# Reading an antibody interface with a DUF982 protein

The starting design is an antibody Fv that sits against helices and neighbouring loops of its target, a DUF982 domain-containing protein from Mesorhizobium. All structures and binding outcomes here are computed predictions, not measurements.

Target: MIDRMNIDPALYPSDLEALKRIFIQVCQEGHLIAGSPQAERLAADLVRLFQSGMNDETMLLIAARARHQDLKPTG

Starting design: VH: EVTLKESGPALVKPTQTLTLTCTFSGFSLSTSPSGVGWIRQPPGKALEWLANIWGENNKYYNPSLKNRLTISKDTSKNQVVLTMTNMDPVDTATYYCARIILEIITVWGQGTMVTVSS VL: DIQMTQSPSSLSASVGDRVTITCLASEDIDNNLAWYQQKPGKAPKLLIYAASVLQSGVPSRFSGSGSGTDYTLTISSLQPEDFATYYCQQYSYSSSTFGGGTKVEIK

The two are predicted to dock like this:
Amino acid sequence: MIDRMNIDPALYPSDLEALKRIFIQVCQEGHLIAGSPQAERLAADLVRLFQSGMNDETMLLIAARARHQDLKPTG
Amino acid sequence: EVTLKESGPALVKPTQTLTLTCTFSGFSLSTSPSGVGWIRQPPGKALEWLANIWGENNKYYNPSLKNRLTISKDTSKNQVVLTMTNMDPVDTATYYCARIILEIITVWGQGTMVTVSS
Amino acid sequence: DIQMTQSPSSLSASVGDRVTITCLASEDIDNNLAWYQQKPGKAPKLLIYAASVLQSGVPSRFSGSGSGTDYTLTISSLQPEDFATYYCQQYSYSSSTFGGGTKVEIK
Repeated sequence: MIDRMNIDPALYPSDLEALKRIFIQVCQEGHLIAGSPQAERLAADLVRLFQSGMNDETMLLIAARARHQDLKPTG
Repeated sequence: EVTLKESGPALVKPTQTLTLTCTFSGFSLSTSPSGVGWIRQPPGKALEWLANIWGENNKYYNPSLKNRLTISKDTSKNQVVLTMTNMDPVDTATYYCARIILEIITVWGQGTMVTVSS
Repeated sequence: DIQMTQSPSSLSASVGDRVTITCLASEDIDNNLAWYQQKPGKAPKLLIYAASVLQSGVPSRFSGSGSGTDYTLTISSLQPEDFATYYCQQYSYSSSTFGGGTKVEIK
């Protein structure tokens, strides 16, 4: 799907699974309410990073953690 | 703050087309990973998914109702519209619109009751 | 077309009881499963998503478990505010299916 990856990368099932895993991980780490403004920003940032060419799941996770480091810590 | 509100007729006659509007705030449906879904619940019965629409304008429908449903959006008005043709008394239900992000329903509207009778 | 079979359809329990509700999917749904609580006259409220991730602000007595086709919601010590109807949902980008619901009543 070169057209969708190059012009408007949509949330296809395979791309969506990677973003969901990262979203869930960061929400759990930060105790984010799904539907909160913080979770909305996290999801938007994940998509923006992906569209900018960062499609490595490990790199996305690291970047998401760094952008949302003011999340409530465990413990 | 994310909010959604359903509006439309409270009463529809059999065979008519139902048009429901979901007006939302606190997010944009023009940017991924945004989605809005419609779910209904007949009185005293289970929830039933109807349709999803996404920021990239992909649309998905409950297969058992697909030939009766149309979902669309107006991004400039922060609205999603659902139409359901050939209404029948069995379609009497509370209709909800809901915010979906990364496949998860995160916020529900209050719902609107639609009664289908003569 | 994925079918969700939720059981029981209703149950009666006392405050302090451990309550278990199950959902069986007709095929592997890879933990794409949510649980909702609904009180009369109200919209559903998300409790758990991704099978086991507790929505922040939901009391820790709620937990979700399971994988593949078999999923469970557990309330470890039922409280008066927990009497409600509970629904499971399989979710995906292209479809969604809700279970039939479980009404939890005081007895």

H: and L: mark the binder's heavy and light chains, and target residues have no prefix. Numbering runs sequentially along each chain, without an antibody scheme.

CDR-H3 lies against the helical residues L19, F23 and A43, with salt bridges from H:R99 to E40 and from H:E103 to K20. CDR-H1 reaches V47, while CDR-L2 meets I24, Q28 and the loop around A34. Each candidate is compared with the reference, the best design so far, beginning with this one.

## Candidate 1

Problem: L:Q55 in CDR-L2 touches I33 and A34 and hydrogen-bonds to the A34 backbone. What does L:Q55E do?

Solution: Predicted binding is about the same, so the reference stays. Glutamate keeps these contacts and the hydrogen bond, although H:T106 loses touch with G35. Its glutamine-like shape and polar tip probably let it fit the same site.

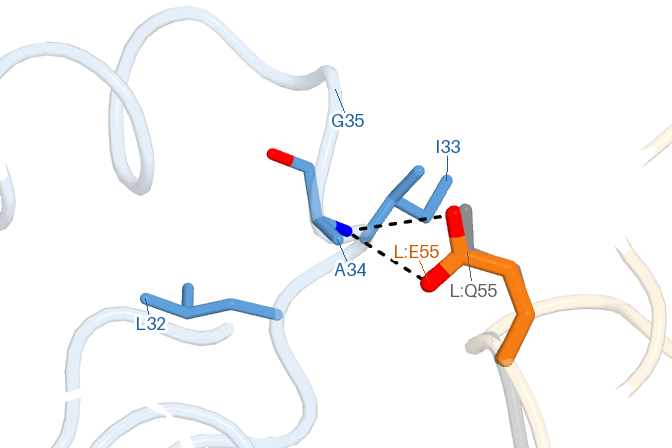
L:Q55E is shown with the old side chain in gray, the new one in orange, and target residues L32, I33, A34 and G35 in blue. Dashes in these pictures mark polar contacts in a single prediction; only those that persist from model to model count as bonds in the text.

## Candidate 2

Problem: H:E103 in CDR-H3 rests against L16 and K20 and forms a salt bridge with K20, but lies near the like-charged E17. How does H:E103G fare?

Solution: It comes out far behind in the prediction and is dropped. The binder cannot be placed reliably, so its contacts are unknown. Losing the salt bridge and loosening the loop may outweigh any relief from repulsion.

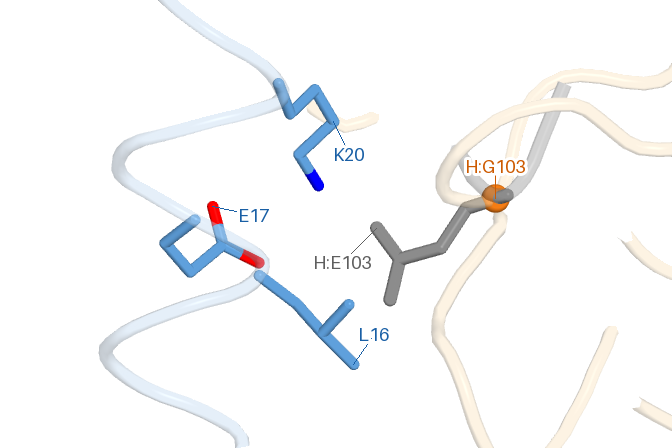
H:E103G is shown with target residues L16, E17 and K20.

## Candidate 3

Problem: H:S32 in CDR-H1 only grazes V47. What follows from H:S32L?

Solution: The candidate is expected to bind about as well as the reference, which remains. Leucine brushes L11, V47 and Q51, apparently burying too little surface to matter.

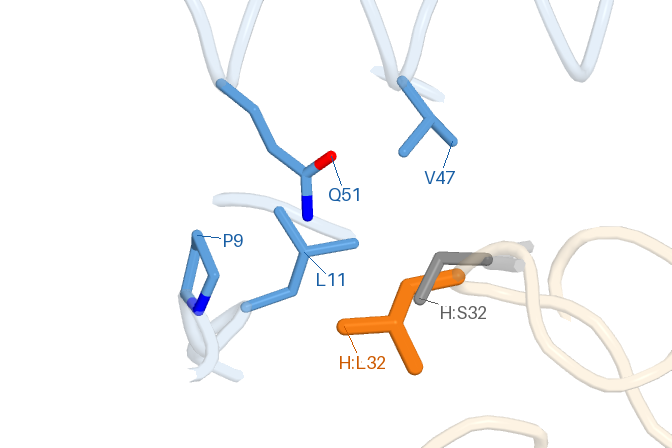
H:S32L appears beside target residues P9, L11, V47 and Q51.

## Candidate 4

Problem: H:I101 in CDR-H3 lies against E40 and A43. Does H:I101L change the outcome?

Solution: The mutation is predicted to strengthen binding, and this candidate becomes the reference. Leucine keeps both contacts and adds F23, while L:S56 settles against the target's H31. Moving the side chain's branch farther from the backbone probably lets the same hydrophobic bulk reach the aromatic ring.

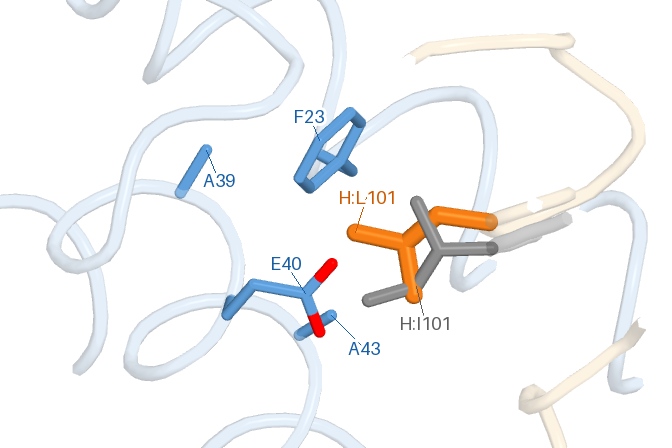
H:I101L is shown among target residues F23, A39, E40 and A43.

## Candidate 5

Problem: In the new reference, H:P33 in CDR-H1 contacts L11, L16 and V47. What is the effect of H:P33V?

Solution: This candidate is expected to be a stronger binder, so the reference now carries H:P33V alongside H:I101L. Valine retains only V47, which H:T31 now also meets. Removing proline's backbone constraint may let the loop settle better there, though the contacts alone do not clearly explain the gain.

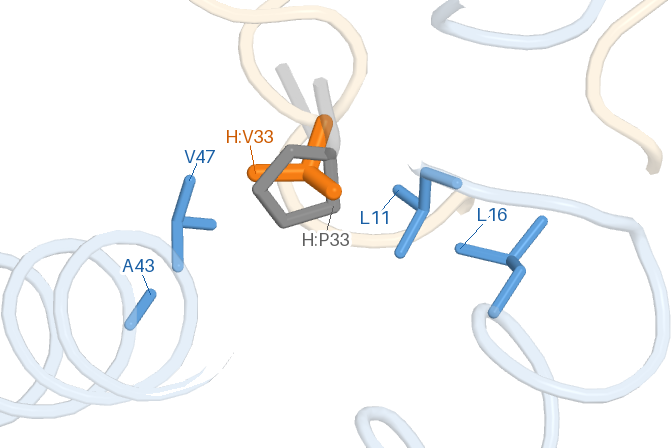
H:P33V is drawn with target residues L11, L16, A43 and V47.

## Candidate 6

Problem: H:L102 in CDR-H3 nestles against L19, K20 and F23. What happens with H:L102Q?

Solution: Predicted binding is much weaker, and leucine stays. No dependable arrangement of the complex emerges. Glutamine's amide likely pays a price for shedding water against a largely hydrophobic patch.

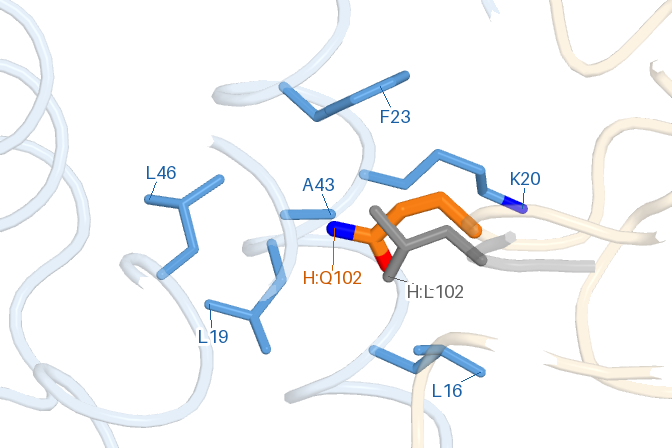
H:L102Q is shown with target residues including L19, K20, F23 and A43.

## Candidate 7

Problem: In the current reference, H:S32 touches D8. How does H:S32H compare?

Solution: It is expected to be a far weaker binder and is set aside. Histidine contacts L11 and hydrogen-bonds to its backbone, but H:T31 loses V47 and H:V107 loses G35. Accommodating the rigid ring may shift the binder, so that a local hydrogen bond costs packing elsewhere.

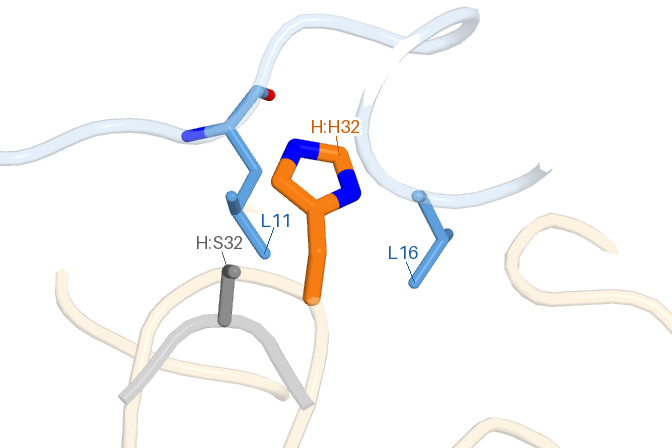
H:S32H is shown near target residues L11 and L16, with the old binder laid onto the new pose.

## Candidate 8

Problem: The mutation H:S32G removes the side chain from that same serine beside D8. What is the result?

Solution: The two designs come out roughly level in the prediction, and the reference is retained. Glycine only skims L11, and H:E56 no longer lies near the like-charged D8. Serine's side chain seems to contribute little, or its loss may be offset by reduced repulsion.

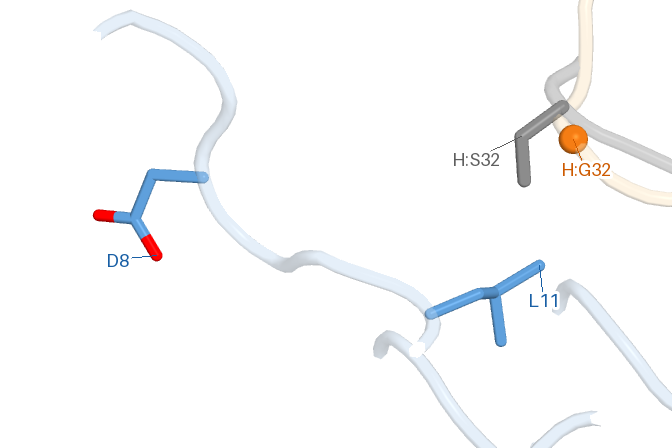
H:S32G appears with target residues D8 and L11.

## Candidate 9

Problem: L:Q55 still touches I33 and A34 and hydrogen-bonds to the A34 backbone. What does L:Q55I do?

Solution: The mutation is predicted to weaken binding greatly and is not kept. Isoleucine meets L32 and A34 without the hydrogen bond. H:T106 and L:Y49 lose A34, and H:V107 loses G35, while H:V2 gains packing and a backbone hydrogen bond with G35, and L:A50 meets I24. Since glutamate is tolerated here, a polar tip probably helps hold this target loop in register.

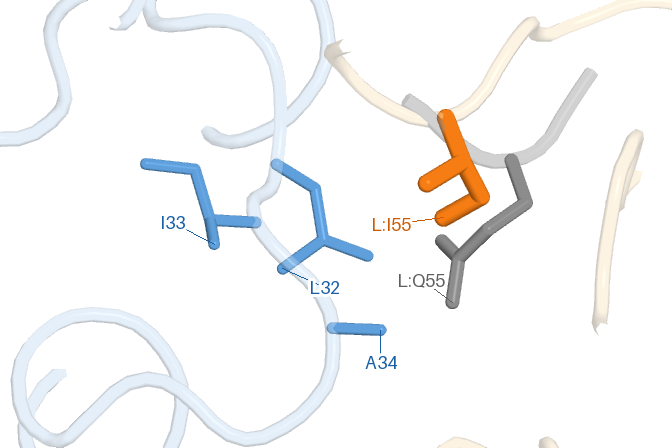
L:Q55I is drawn beside target residues L32, I33 and A34.

## Candidate 10

Problem: With H:I101L and H:P33V present, H:E103 still touches L16 and K20, pairing with the latter's charge near E17. How does H:E103G fare in this setting?

Solution: Predicted binding is again far weaker, so glutamate remains. Glycine makes no consistent contact with the target, and L:V53 loses I24. The salt bridge, or the loop shape that glutamate supports, appears important in both backgrounds.

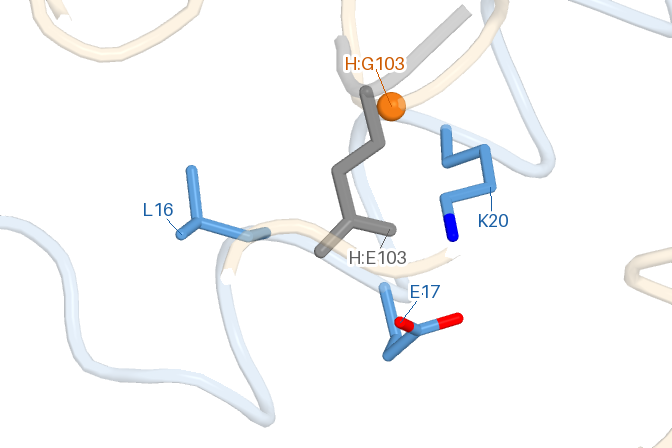
H:E103G is pictured with target residues L16, E17 and K20.

## Candidate 11

Problem: H:T106 in CDR-H3 rests on A34. What is expected of H:T106N?

Solution: The candidate falls far behind in the prediction and is discarded. Its position on the target is too uncertain to read contacts from. Asparagine lacks threonine's methyl group and branching near the backbone, which may support both the fit against A34 and the shape of CDR-H3.

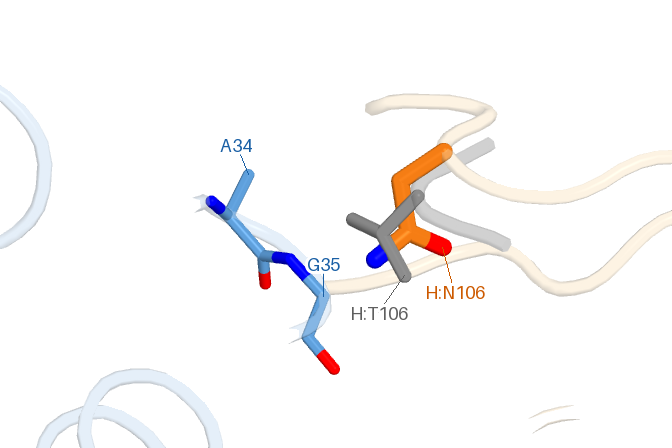
H:T106N is shown next to target residues A34 and G35.

## Candidate 12

Problem: H:L102 contacts L19, K20 and F23. What follows from H:L102R?

Solution: A much weaker binder is expected, and the reference holds. No reliable placement is found. Arginine would bring positive charge onto a hydrophobic patch beside the positive K20, and together with glutamine it suggests that this site disfavors polar groups.

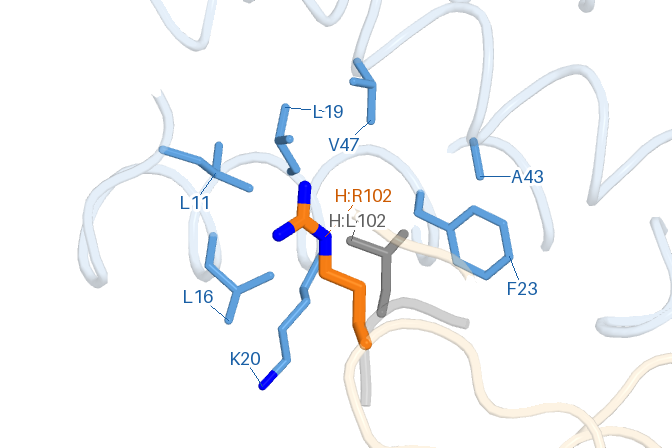
H:L102R is laid onto the earlier design's pose, with target residues including L19, K20, F23 and A43.

## Candidate 13

Problem: H:L102F puts an aromatic ring in place of the same leucine against L19, K20 and F23. How does it compare?

Solution: It comes out ahead in the prediction and joins H:I101L and H:P33V in the reference. Phenylalanine keeps leucine's partners and adds A43. H:I104 gains I24, while H:E103 loses its packing against K20 but keeps the salt bridge. The larger nonpolar side chain probably fills the patch more completely.

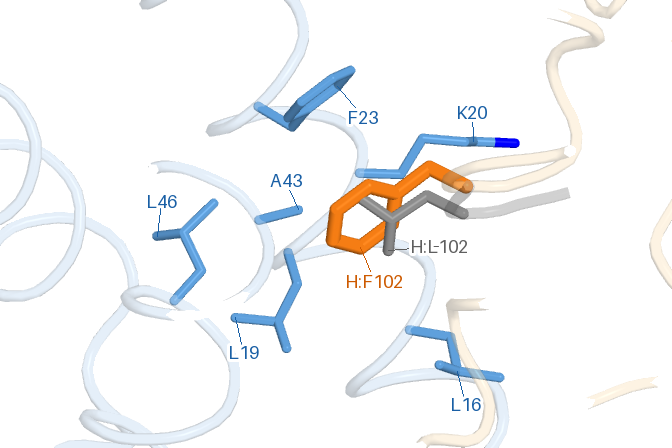
H:L102F appears among target residues L16, L19, K20, F23, A43 and L46.

## Candidate 14

Problem: H:E103 now has just its salt bridge to K20 and its proximity to E17. What does H:E103S do?

Solution: It is predicted to weaken binding, so glutamate is kept. Serine makes only glancing contact with K20, although L:Y93 picks up L16. As with glycine, the lost charge pairing seems to count for more than the relief near E17.

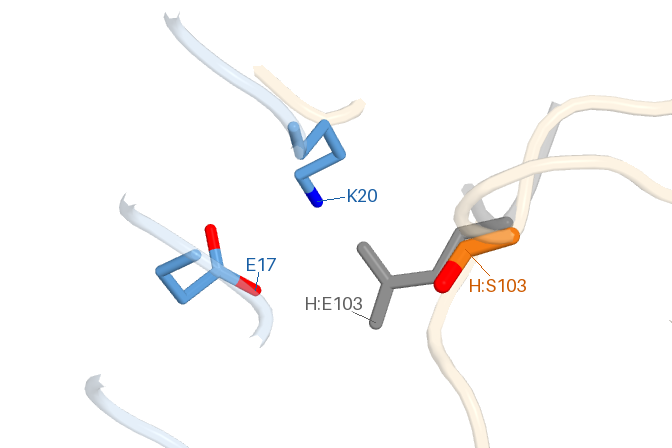
H:E103S is shown with target residues E17 and K20.

## Candidate 15

Problem: H:S32 now sits at the very edge of contact with L11 and L16. What is the effect of H:S32M?

Solution: Predicted binding is essentially unchanged, and the reference stands. Methionine lies against both leucines, so the added contacts do not account for the outcome. The cost of ordering its flexible side chain may cancel their benefit.

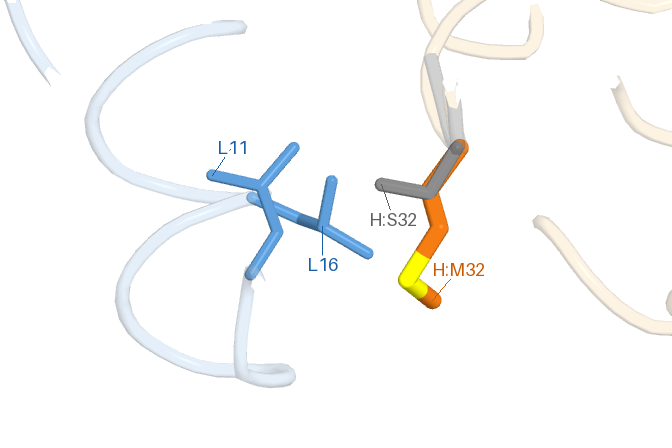
H:S32M is drawn beside target residues L11 and L16.

## The best design and what the target wants

Candidate 13, carrying H:P33V, H:I101L and H:L102F, ranks highest overall. It is expected to be a far stronger binder than the starting design, and its interface is predicted with confidence.

Final design: VH: EVTLKESGPALVKPTQTLTLTCTFSGFSLSTSVSGVGWIRQPPGKALEWLANIWGENNKYYNPSLKNRLTISKDTSKNQVVLTMTNMDPVDTATYYCARILFEIITVWGQGTMVTVSS VL: DIQMTQSPSSLSASVGDRVTITCLASEDIDNNLAWYQQKPGKAPKLLIYAASVLQSGVPSRFSGSGSGTDYTLTISSLQPEDFATYYCQQYSYSSSTFGGGTKVEIK

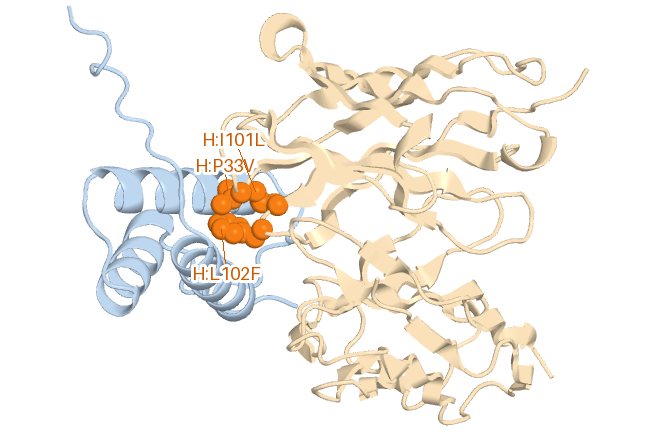
The whole final complex is shown with the target in pale blue, the binder in pale orange, and side chains that differ from the start as orange spheres.

The predictions favor a hydrophobic centre in CDR-H3, with leucine at H:101 and phenylalanine at H:102 covering the patch around L19, F23 and A43. Salt bridges flank it: glutamate at H:103 pairs with K20, and H:R99, which no candidate varies, pairs with E40. At the A34 loop, they favor threonine at H:106 and a hydrogen-bonding glutamine or glutamate at L:55. Near V47, valine is preferred to proline at H:33.

The substitutions to avoid, by these predictions, are polar or charged residues at H:102, glycine or serine at H:103, asparagine at H:106 and isoleucine at L:55. Position H:32 accepts leucine, glycine or methionine in place of serine with little predicted change, but histidine there is strongly disfavored.